Biochemist: Our target is the antirestriction protein ArdA from Dialister invisus, or perhaps one domain of it. ArdA proteins mimic DNA and so block restriction enzymes. The binder is a small helical protein of 65 residues. Here are the two sequences.
Target: MKLIDLLREGTIRTWHNHNFLVHMQFTDENYIADTIEEAIQVANMTKEQQETLSAYLDVFKEVKDKTIIVDIFNDCMFLTSSHNMTEYAKKWCAVYIRNDVYNSVKNYIDYRSLGASFYADGCYIKTPKGIIERLPNVPTKTI
Starting binder: SEQDLILILFSSYERIKEISDDESIKKAEKLLEEFESASSVEEKREIVKKLEKLLEKEEEKKKKQ

Computed backbone of the complex, before any changes:
């Protein structure tokens, strides 16, 4: 979406002559951006991306590290369908364990403990709207 | 800086939209289109000056009313 269209529609406005006030159309919330580039990224976020940013702000109240905005915009940070780590672990097992193996062991898996292990080992944020997952940086190809 | 020009562009347009009739808003929007199409900071600066002059005229019209 072009800058001029965002201004004409009122999606981006000035804020105290230093910042930009961005209306997040899919959550009906306002976000204060430090630069025009950040403002454009937030304004052009999809529904899922703006819902992720909204969930992040429920916990942290502001975005101090602007790599958060970049990661959300690039789908490297997103609100999962899971509301807690136990549910996340259940869904992970149902998707990534080969079906015949999964059916043999699913009644013996301690999903609460597995979810806690995921949380300790990965980048997850617990929010009132669900679990946010943040993927590791691609340039670290340390397999 | 270019961000300073963008801030002035936005604030001037926002004010014109608040106080002016549709004809004046269309003139301002034409200047916004020229700003986006401009290839240099100097061209952008001149367009911002034109928008500021338009705002000055519109504020003078409001004062007489």
């Amino acid at each position: 979406m072009k800058l001029i269209d965002l201004l004409r529609e009122g999606t981006i406005r000035t804020w105290h002559n230093h910042n930009f006030l961005v209306h997040m159309q899919f959550t009906d919330e306002n976000y204060i951006a430090d630069t025009i580039e950040e403002a454009i990224q937030v304004a052009n976020m999809t529904k899922e991306q703006q819902e992720t940013l909204s969930a992040y702000l429920d916990v942290f109240k502001e975005v101090k590290d602007k790599t958060i905005i970049v990661d959300i915009f690039n789908d490297c940070m997103f609100l999962t369908s899971s509301h807690n780590m136990t549910e996340y672990a259940k869904k992970w097992c149902a998707v990534y364990i080969r079906n015949d193996v999964y059916n043999s062991v699913k009644n013996y898996i301690d999903y609460r403990s597995l979810g806690a292990s995921f949380y300790a080992d990965g980048c997850y944020i617990k929010t009132p709207k669900g679990i946010i997952e943040r993927l590791p940086n691609v340039p670290t190809k340390t397999i | 800086s270019e961000q300073d020009l963008i801030l002035i562009l936005f604030s001037s347009y926002e004010r014109i939209k608040e106080i002016s009739d549709d004809e004046s808003i269309k003139k301002a929007e034409k200047l916004l289109e020229e700003f986006e199409s401009a290839s240099s900071v100097e061209e952008k600066r001149e367009i911002v000056k034109k928008l500021e002059k338009l705002l000055e005229k519109e504020e003078e019209k409001k004062k007489k009313q």
How does the starting design sit?

Structural biologist: One thing first: the structures and the outcomes are all computed, and no experiment has yet checked any of these effects. In the model, two binder helices cover a patch built from a target helix (Leu3, Ile4, Leu7, Arg8), neighbouring strands (Ile12 to Trp15, Phe20) and the stretch around Asp34 to Ile36. Binder helix 1 supplies Gln3, Ile6, Leu7, Phe10, Tyr13, Glu14 and Lys17. Phe10 sits among Leu3, Leu7, Ile12, Phe20 and Ile36, while Lys17 hydrogen-bonds to the backbone of Arg8. Helix 2 adds Glu29, Leu32 and Glu36 over the target helix. Helix 3 stays away from the target.

Biochemist: Take p.Gln3Tyr together with p.Glu14Thr. What do the old residues do?

Structural biologist: Gln3 hydrogen-bonds to the backbone of target Asp34 and rests on Thr35. Glu14 lies against Arg13 and Thr14, with hydrogen bonds to Thr14's side chain and backbone. The variant is predicted to bind much worse than the starting design, which remains the running best. The model finds no placement it trusts, so the new contacts can't be read. One plausible factor is the lost negative charge beside Arg13, but the two replacements can't be separated.

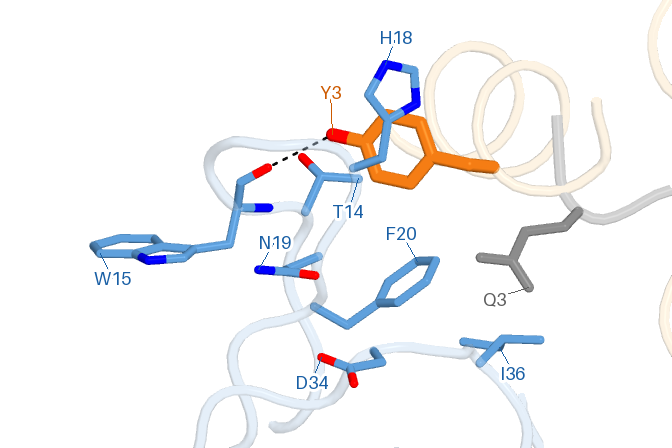
Close-up of p.Gln3Tyr near target residues Trp15, His18, Phe20 and Asp34, with the old side chain gray, the new one orange and the target blue. The close-ups each come from a single predicted structure, whose polar contacts are dashed; only those that persist from model to model count as bonds in the text.

Biochemist: Next, p.Glu14Gln with p.Glu29Gln.

Structural biologist: Glu14 has the contacts just described, and Glu29 on helix 2 lies against target Arg8. This variant comes out behind the running best in the prediction, which therefore stands. Again the placement is too uncertain to read contacts from. Both replacements remove a negative charge near a target arginine, which may contribute, though neither can be blamed alone.

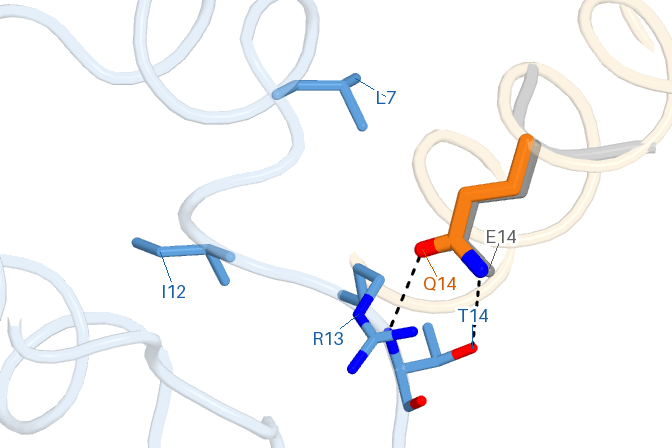
Close-up of p.Glu14Gln with target residues Leu7, Ile12, Arg13 and Thr14.

Biochemist: And p.Glu36Ala by itself?

Structural biologist: Glu36, on helix 2, touches target Lys2 and Ile4 and hydrogen-bonds to the backbone of Leu3. Its removal is predicted to leave binding about where it was, so the running best is unchanged. Ala36 still reaches Ile4 but loses the rest. Meanwhile binder Glu33 forms a salt bridge with Arg8, which may offset the loss.

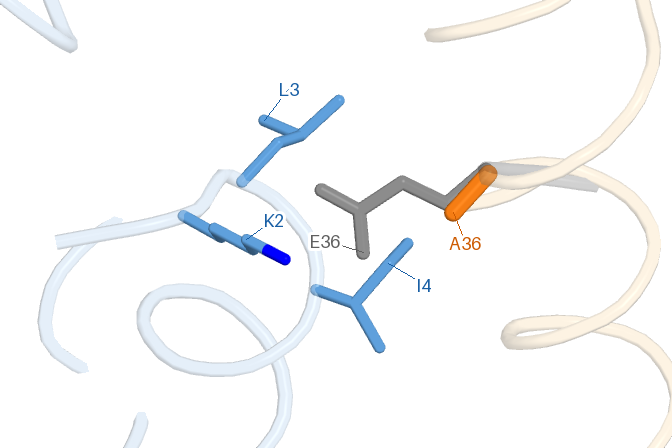
Close-up of p.Glu36Ala with target residues Lys2, Leu3 and Ile4.

Biochemist: Now p.Leu7Ile and p.Lys57Glu together.

Structural biologist: Leu7 lies against target Asn17, His18 and Phe20. Lys57, on helix 3, has no lasting contact with the target. The variant scores level with the running best, which is kept. Ile7 touches the same three residues, Glu57 touches nothing on the target, and Gln3 gains contact with Phe20. Isoleucine and leucine are similar in size and greasiness, so little change at position 7 is unsurprising.

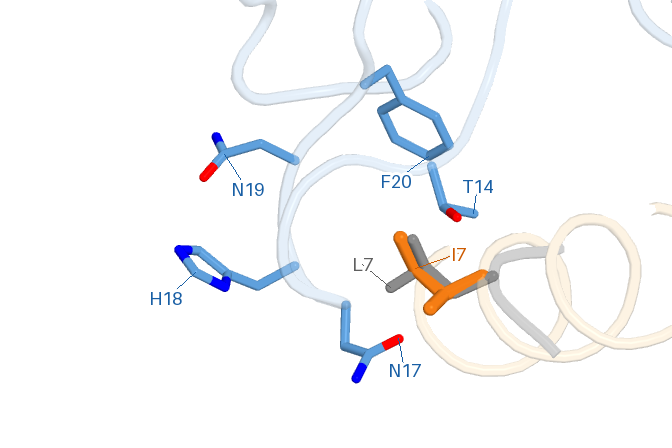
Close-up of p.Leu7Ile with target residues Asn17, His18 and Phe20.

Biochemist: What about p.Ile6Glu?

Structural biologist: Ile6 nestles against target Phe20 and Ile36, both nonpolar. The replacement is expected to hurt badly, and the running best stays put. No reliable placement emerges, so Glu6 has no contacts to describe. The likely reason is that a charged side chain suits a greasy site poorly.

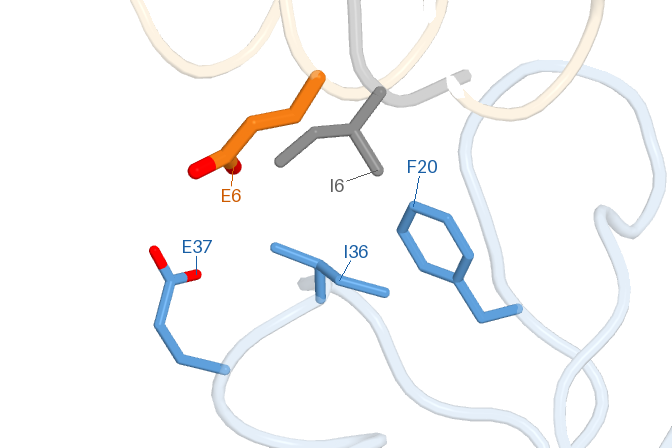
Close-up of p.Ile6Glu with target residues Phe20, Ile36 and Glu37.

Biochemist: Then p.Gln3His with p.Leu32Val.

Structural biologist: Gln3 has its hydrogen bond to Asp34's backbone and its contact with Thr35. Leu32, on helix 2, touches target Ile4 and Leu7. This pair is predicted to boost binding, and the variant becomes the running best. His3 now hydrogen-bonds to the backbone of His18 and lies against Phe20, while Val32 keeps both of Leu32's contacts. An aromatic histidine beside Phe20 may help, but the pair shares the credit.

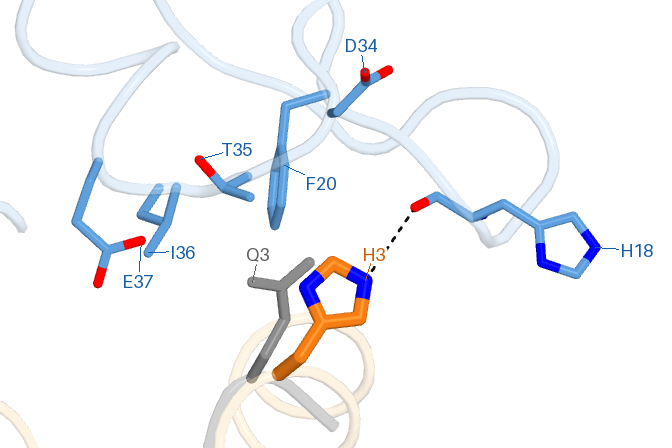
Close-up of p.Gln3His with target residues His18, Phe20, Asp34 and Thr35.

Biochemist: On that background, p.Tyr13Val with p.Glu29Tyr.

Structural biologist: Tyr13 touches target Leu7 and Arg8. Glu29 now touches Ile4 and forms a salt bridge with Arg8. The prediction shows no clear shift, and the running best holds. Val13 keeps only Leu7, and Tyr29 covers Ile4 and Arg8 without the salt bridge. Lys17 and Glu36 pick up hydrogen bonds to the backbones of Leu7 and Ile4, while Phe10 loses Thr14. Gains and losses may simply balance.

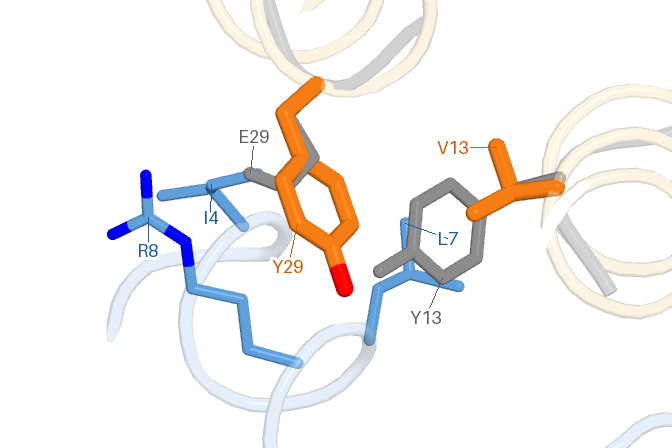
Close-up of p.Glu29Tyr and p.Tyr13Val with target residues Ile4, Leu7 and Arg8.

Biochemist: Back to position 7, with p.Leu7Tyr alone.

Structural biologist: Leu7 still lies against Asn17, His18 and Phe20. The variant is predicted to bind better and takes over as the running best. Tyr7 touches Thr14, His18 and Phe20 and hydrogen-bonds to the backbone of Trp15. Binder Asp4 also gains a hydrogen bond to His18, whereas Phe10 loses Thr14 and Tyr13 loses Arg8. A likely reason is that a large aromatic ring suits the neighbourhood of His18 and Phe20.

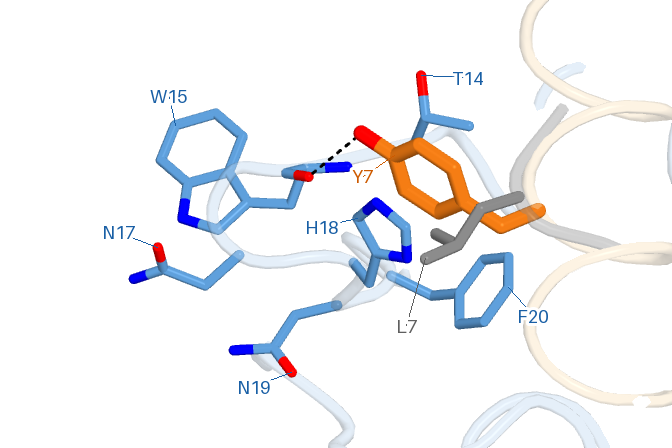
Close-up of p.Leu7Tyr with target residues Thr14, Trp15, His18 and Phe20.

Biochemist: Does p.Glu14Gln with p.Glu29Gln behave differently on this new background?

Structural biologist: Glu14 still holds Arg13 and Thr14, and Glu29 touches Ile4 and Arg8, with a salt bridge to the latter. The double replacement scores far below the running best, which is retained. This time the contacts are readable. Gln14 keeps Arg13 and its hydrogen bonds to Thr14, and adds one to the backbone of Ile12; Gln29 keeps only Ile4. Since so many contacts survive at position 14, the missing negative charges are the likelier cause, with the share of each unknown.

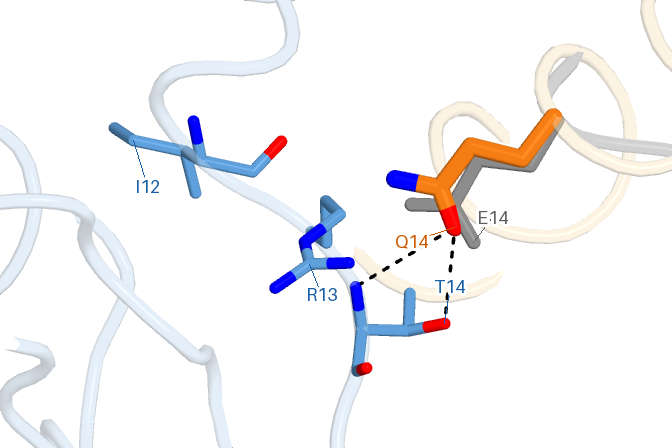
Close-up of p.Glu14Gln with target residues Ile12, Arg13 and Thr14.

Biochemist: Consider p.Glu33Lys.

Structural biologist: Glu33, on helix 2, touches target Ile4. Reversing its charge makes no clear difference in the prediction, and the running best carries on. Lys33 also touches Ile4, but sits near the like-charged Arg8. That should be mildly unfavourable, yet no penalty shows; the kept contact may be what counts.

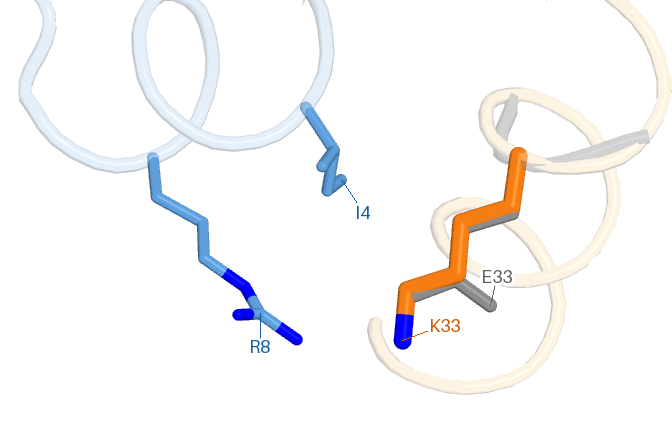
Close-up of p.Glu33Lys with target residues Ile4 and Arg8.

Biochemist: Next is p.Tyr7Phe with p.Glu33Pro.

Structural biologist: Tyr7 touches Thr14, His18 and Phe20 and hydrogen-bonds to Trp15's backbone; Glu33 touches Ile4. The variant is predicted to bind about as well as the running best, which is not replaced. Phe7 keeps all three contacts without the hydrogen bond, and Pro33 has no lasting contact. Val32 gains Leu3, while Glu36 loses Lys2. The aromatic ring common to both residues may matter more than the hydroxyl, though the second replacement clouds that reading.

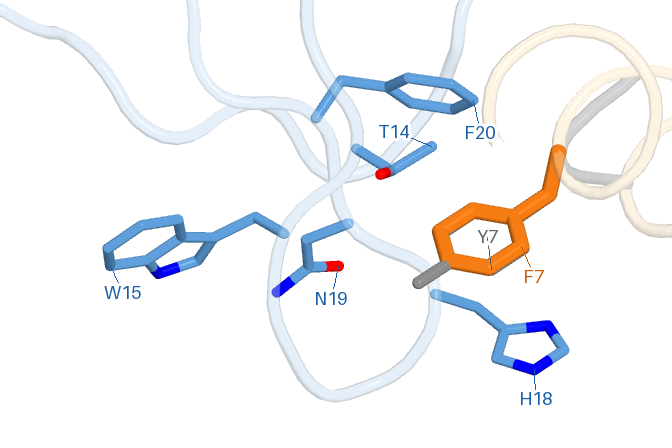
Close-up of p.Tyr7Phe with target residues Thr14, Trp15, His18 and Phe20.

Biochemist: And p.Glu29Asp?

Structural biologist: Glu29 touches Ile4 and Arg8 and has its salt bridge with Arg8. Shortening it is expected to change little, so the running best remains. Asp29 keeps Ile4 and the salt bridge, which fits with its having the same charge.

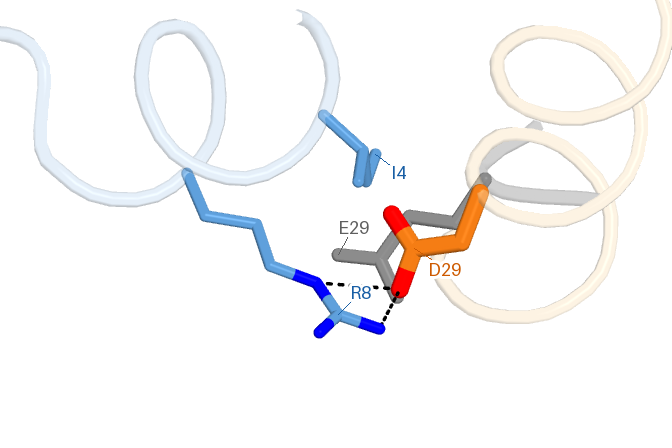
Close-up of p.Glu29Asp with target residues Ile4 and Arg8.

Biochemist: Now p.Glu14Lys with p.Glu36Gln.

Structural biologist: Glu14 has its Arg13 and Thr14 contacts. Glu36 touches Lys2 and Leu3 and hydrogen-bonds to Leu3's backbone. Together the replacements are predicted to diminish binding, and the running best survives. Lys14 only grazes Arg13, whereas Gln36 keeps its contacts and adds a hydrogen bond to the backbone of Met1. Val32 gains Leu3 and Glu33 loses Ile4. Two positive charges meeting at Arg13 would plausibly hurt, but the pair isn't separated.

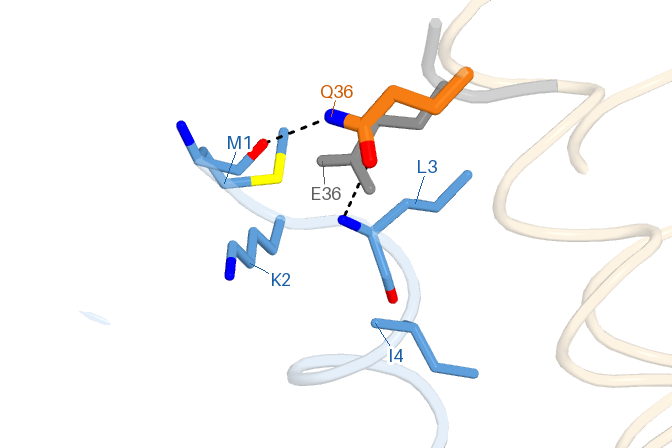
Close-up of p.Glu36Gln with target residues Met1, Lys2, Leu3 and Ile4.

Biochemist: What of p.Glu36Tyr alone?

Structural biologist: Glu36 has the same contacts with Lys2 and Leu3. The variant comes out behind in the prediction, leaving the running best in place. Tyr36 touches only Leu3, and Glu33 loses Ile4. Since alanine at 36 also gave up the hydrogen bond without clear harm, tyrosine's bulk may be the problem.

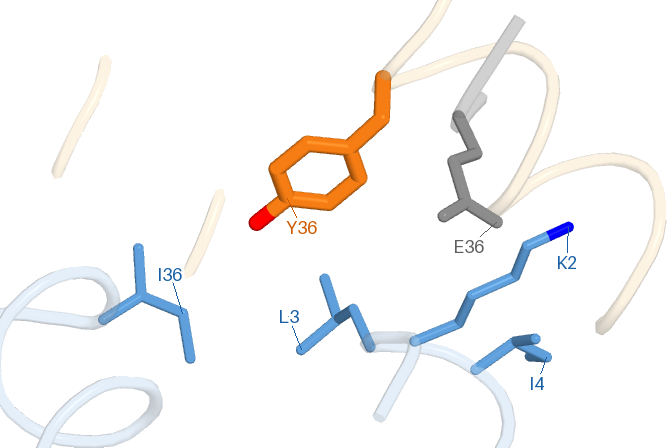
Close-up of p.Glu36Tyr with target residues Lys2, Leu3, Ile4 and Ile36.

Biochemist: Then p.Phe10Val.

Structural biologist: Phe10, mid-helix 1, touches target Leu3, Leu7, Ile12, Phe20 and Ile36. Replacing it is predicted to boost binding by a large margin, and the variant becomes the running best. Val10 touches just Leu7, Thr14 and Phe20. His3 gains His18 and Tyr13 gains Ile4, while Val32 loses Leu7 and Glu36 loses Lys2. The contacts don't account for so large a gain; perhaps a smaller nonpolar side chain eases crowding.

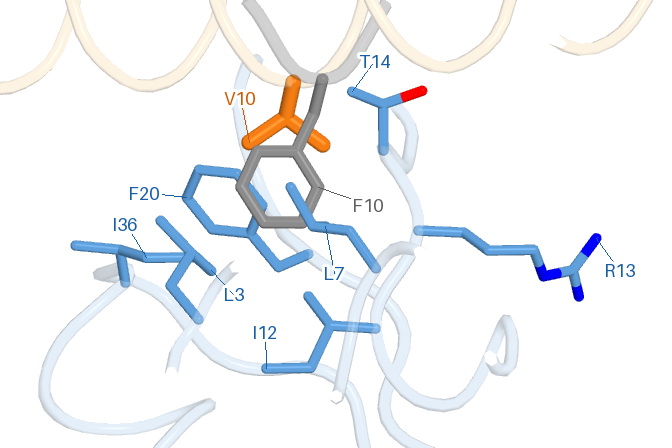
Close-up of p.Phe10Val with target residues Leu3, Leu7, Ile12, Thr14, Phe20 and Ile36.

Biochemist: On this background, p.Ile6Ala with p.Glu29Asp.

Structural biologist: Ile6 now touches only Ile36, and Glu29 holds Ile4 and its salt bridge with Arg8. The variant scores on a par with the running best, which is kept. Ala6 still touches Ile36, and Asp29 preserves both of Glu29's contacts. His3 swaps Phe20 for a hydrogen bond to Asp34's backbone, Val32 gains Leu3, and binder Glu2 comes near the like-charged target Glu37. Alanine is small but still nonpolar, which may be enough at position 6.

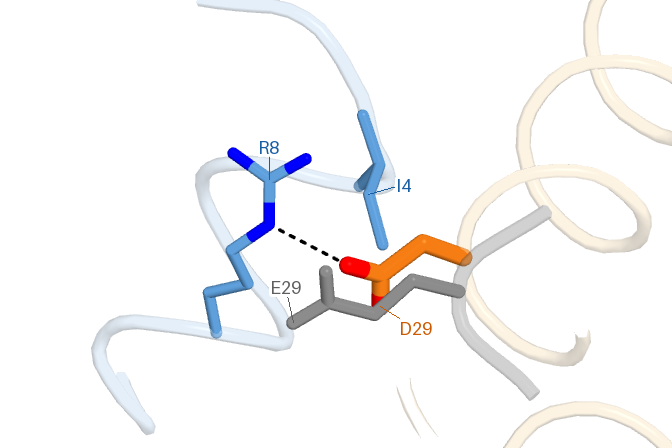
Close-up of p.Glu29Asp with target residues Ile4 and Arg8.

Biochemist: Next, p.Leu9Arg.

Structural biologist: Leu9 is on helix 1 but has no lasting contact with the target. The replacement is predicted to bind far worse, and the running best stands. Arg9 makes only faint contact with Leu3 and Ile36, while His3 loses His18 and Glu36 loses its hydrogen bond to Leu3's backbone. These changes don't fully explain the drop. Leu9 may instead help hold the binder's own helices together, where a charge would be unwelcome.

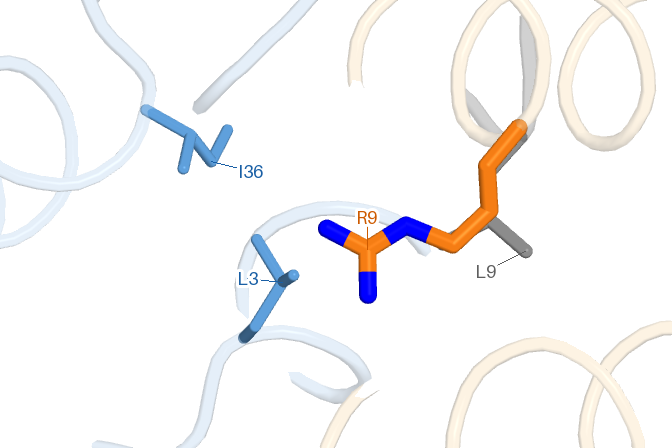
Close-up of p.Leu9Arg with target residues Leu3 and Ile36.

Biochemist: And p.Lys53Ala?

Structural biologist: Lys53, on helix 3, has no lasting target contact. The variant is predicted to match the running best, which is unchanged. Ala53 doesn't reach the target either, consistent with the small effect.

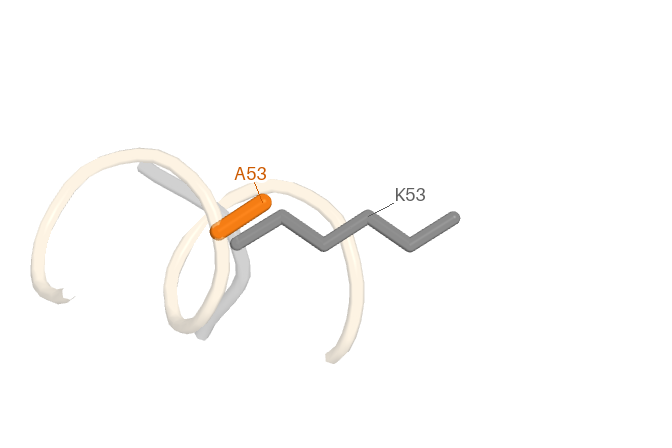
Close-up of p.Lys53Ala, with no target residue close enough to be drawn.

Biochemist: So which design finishes on top?

Structural biologist: The one carrying p.Gln3His, p.Leu7Tyr, p.Phe10Val and p.Leu32Val. It is predicted to bind far better than the starting design, with a confidently modelled interface.
Final binder: SEHDLIYILVSSYERIKEISDDESIKKAEKLVEEFESASSVEEKREIVKKLEKLLEKEEEKKKKQ

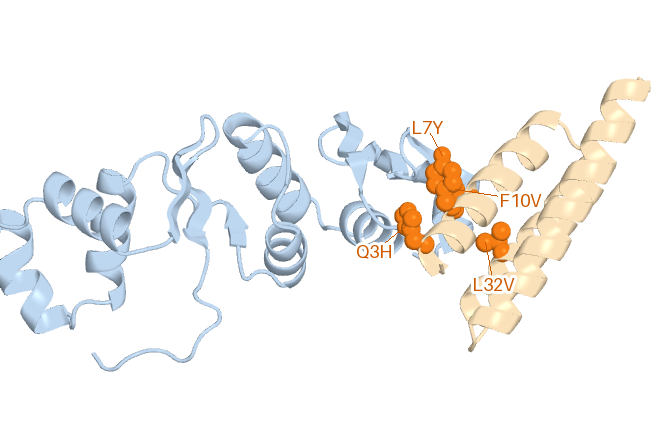
The whole final complex, target pale blue and binder pale orange, with the side chains that differ from the start as orange spheres.

Biochemist: What does this target want from a binder?

Structural biologist: The predictions favor a first helix that does most of the work. Position 6 should be nonpolar: glutamate fares very badly, while alanine is tolerated, at least alongside Asp29. Position 7 favors an aromatic ring near His18 and Phe20; tyrosine beats leucine, and phenylalanine holds level in a paired variant. Position 10 favors valine over the bulkier phenylalanine. Position 14 looks best as glutamate beside Arg13 and Thr14. Threonine, glutamine and lysine all fall behind there, though always with a second replacement. Leu9 is worth keeping despite having no target contact, since arginine there is costly.

Biochemist: And the rest?

Structural biologist: His3 and Val32 are favored as a pair, with their separate shares unknown. Helix 2 is more forgiving. At 29, aspartate keeps the salt bridge with Arg8 and costs nothing clear; tyrosine is tolerated alongside Val13, and glutamine was tried only with Gln14. Position 33 accepts lysine, and proline in a pair. At 36, alanine is tolerated but tyrosine is not, so bulk is best avoided; glutamine there remains unresolved. On helix 3, changes at 53, and at 57 in a pair, make no clear difference. In short, the predictions favor nonpolar and aromatic side chains over the greasy patch and negative charge near Arg13, and they warn against placing charge at positions 6 and 9.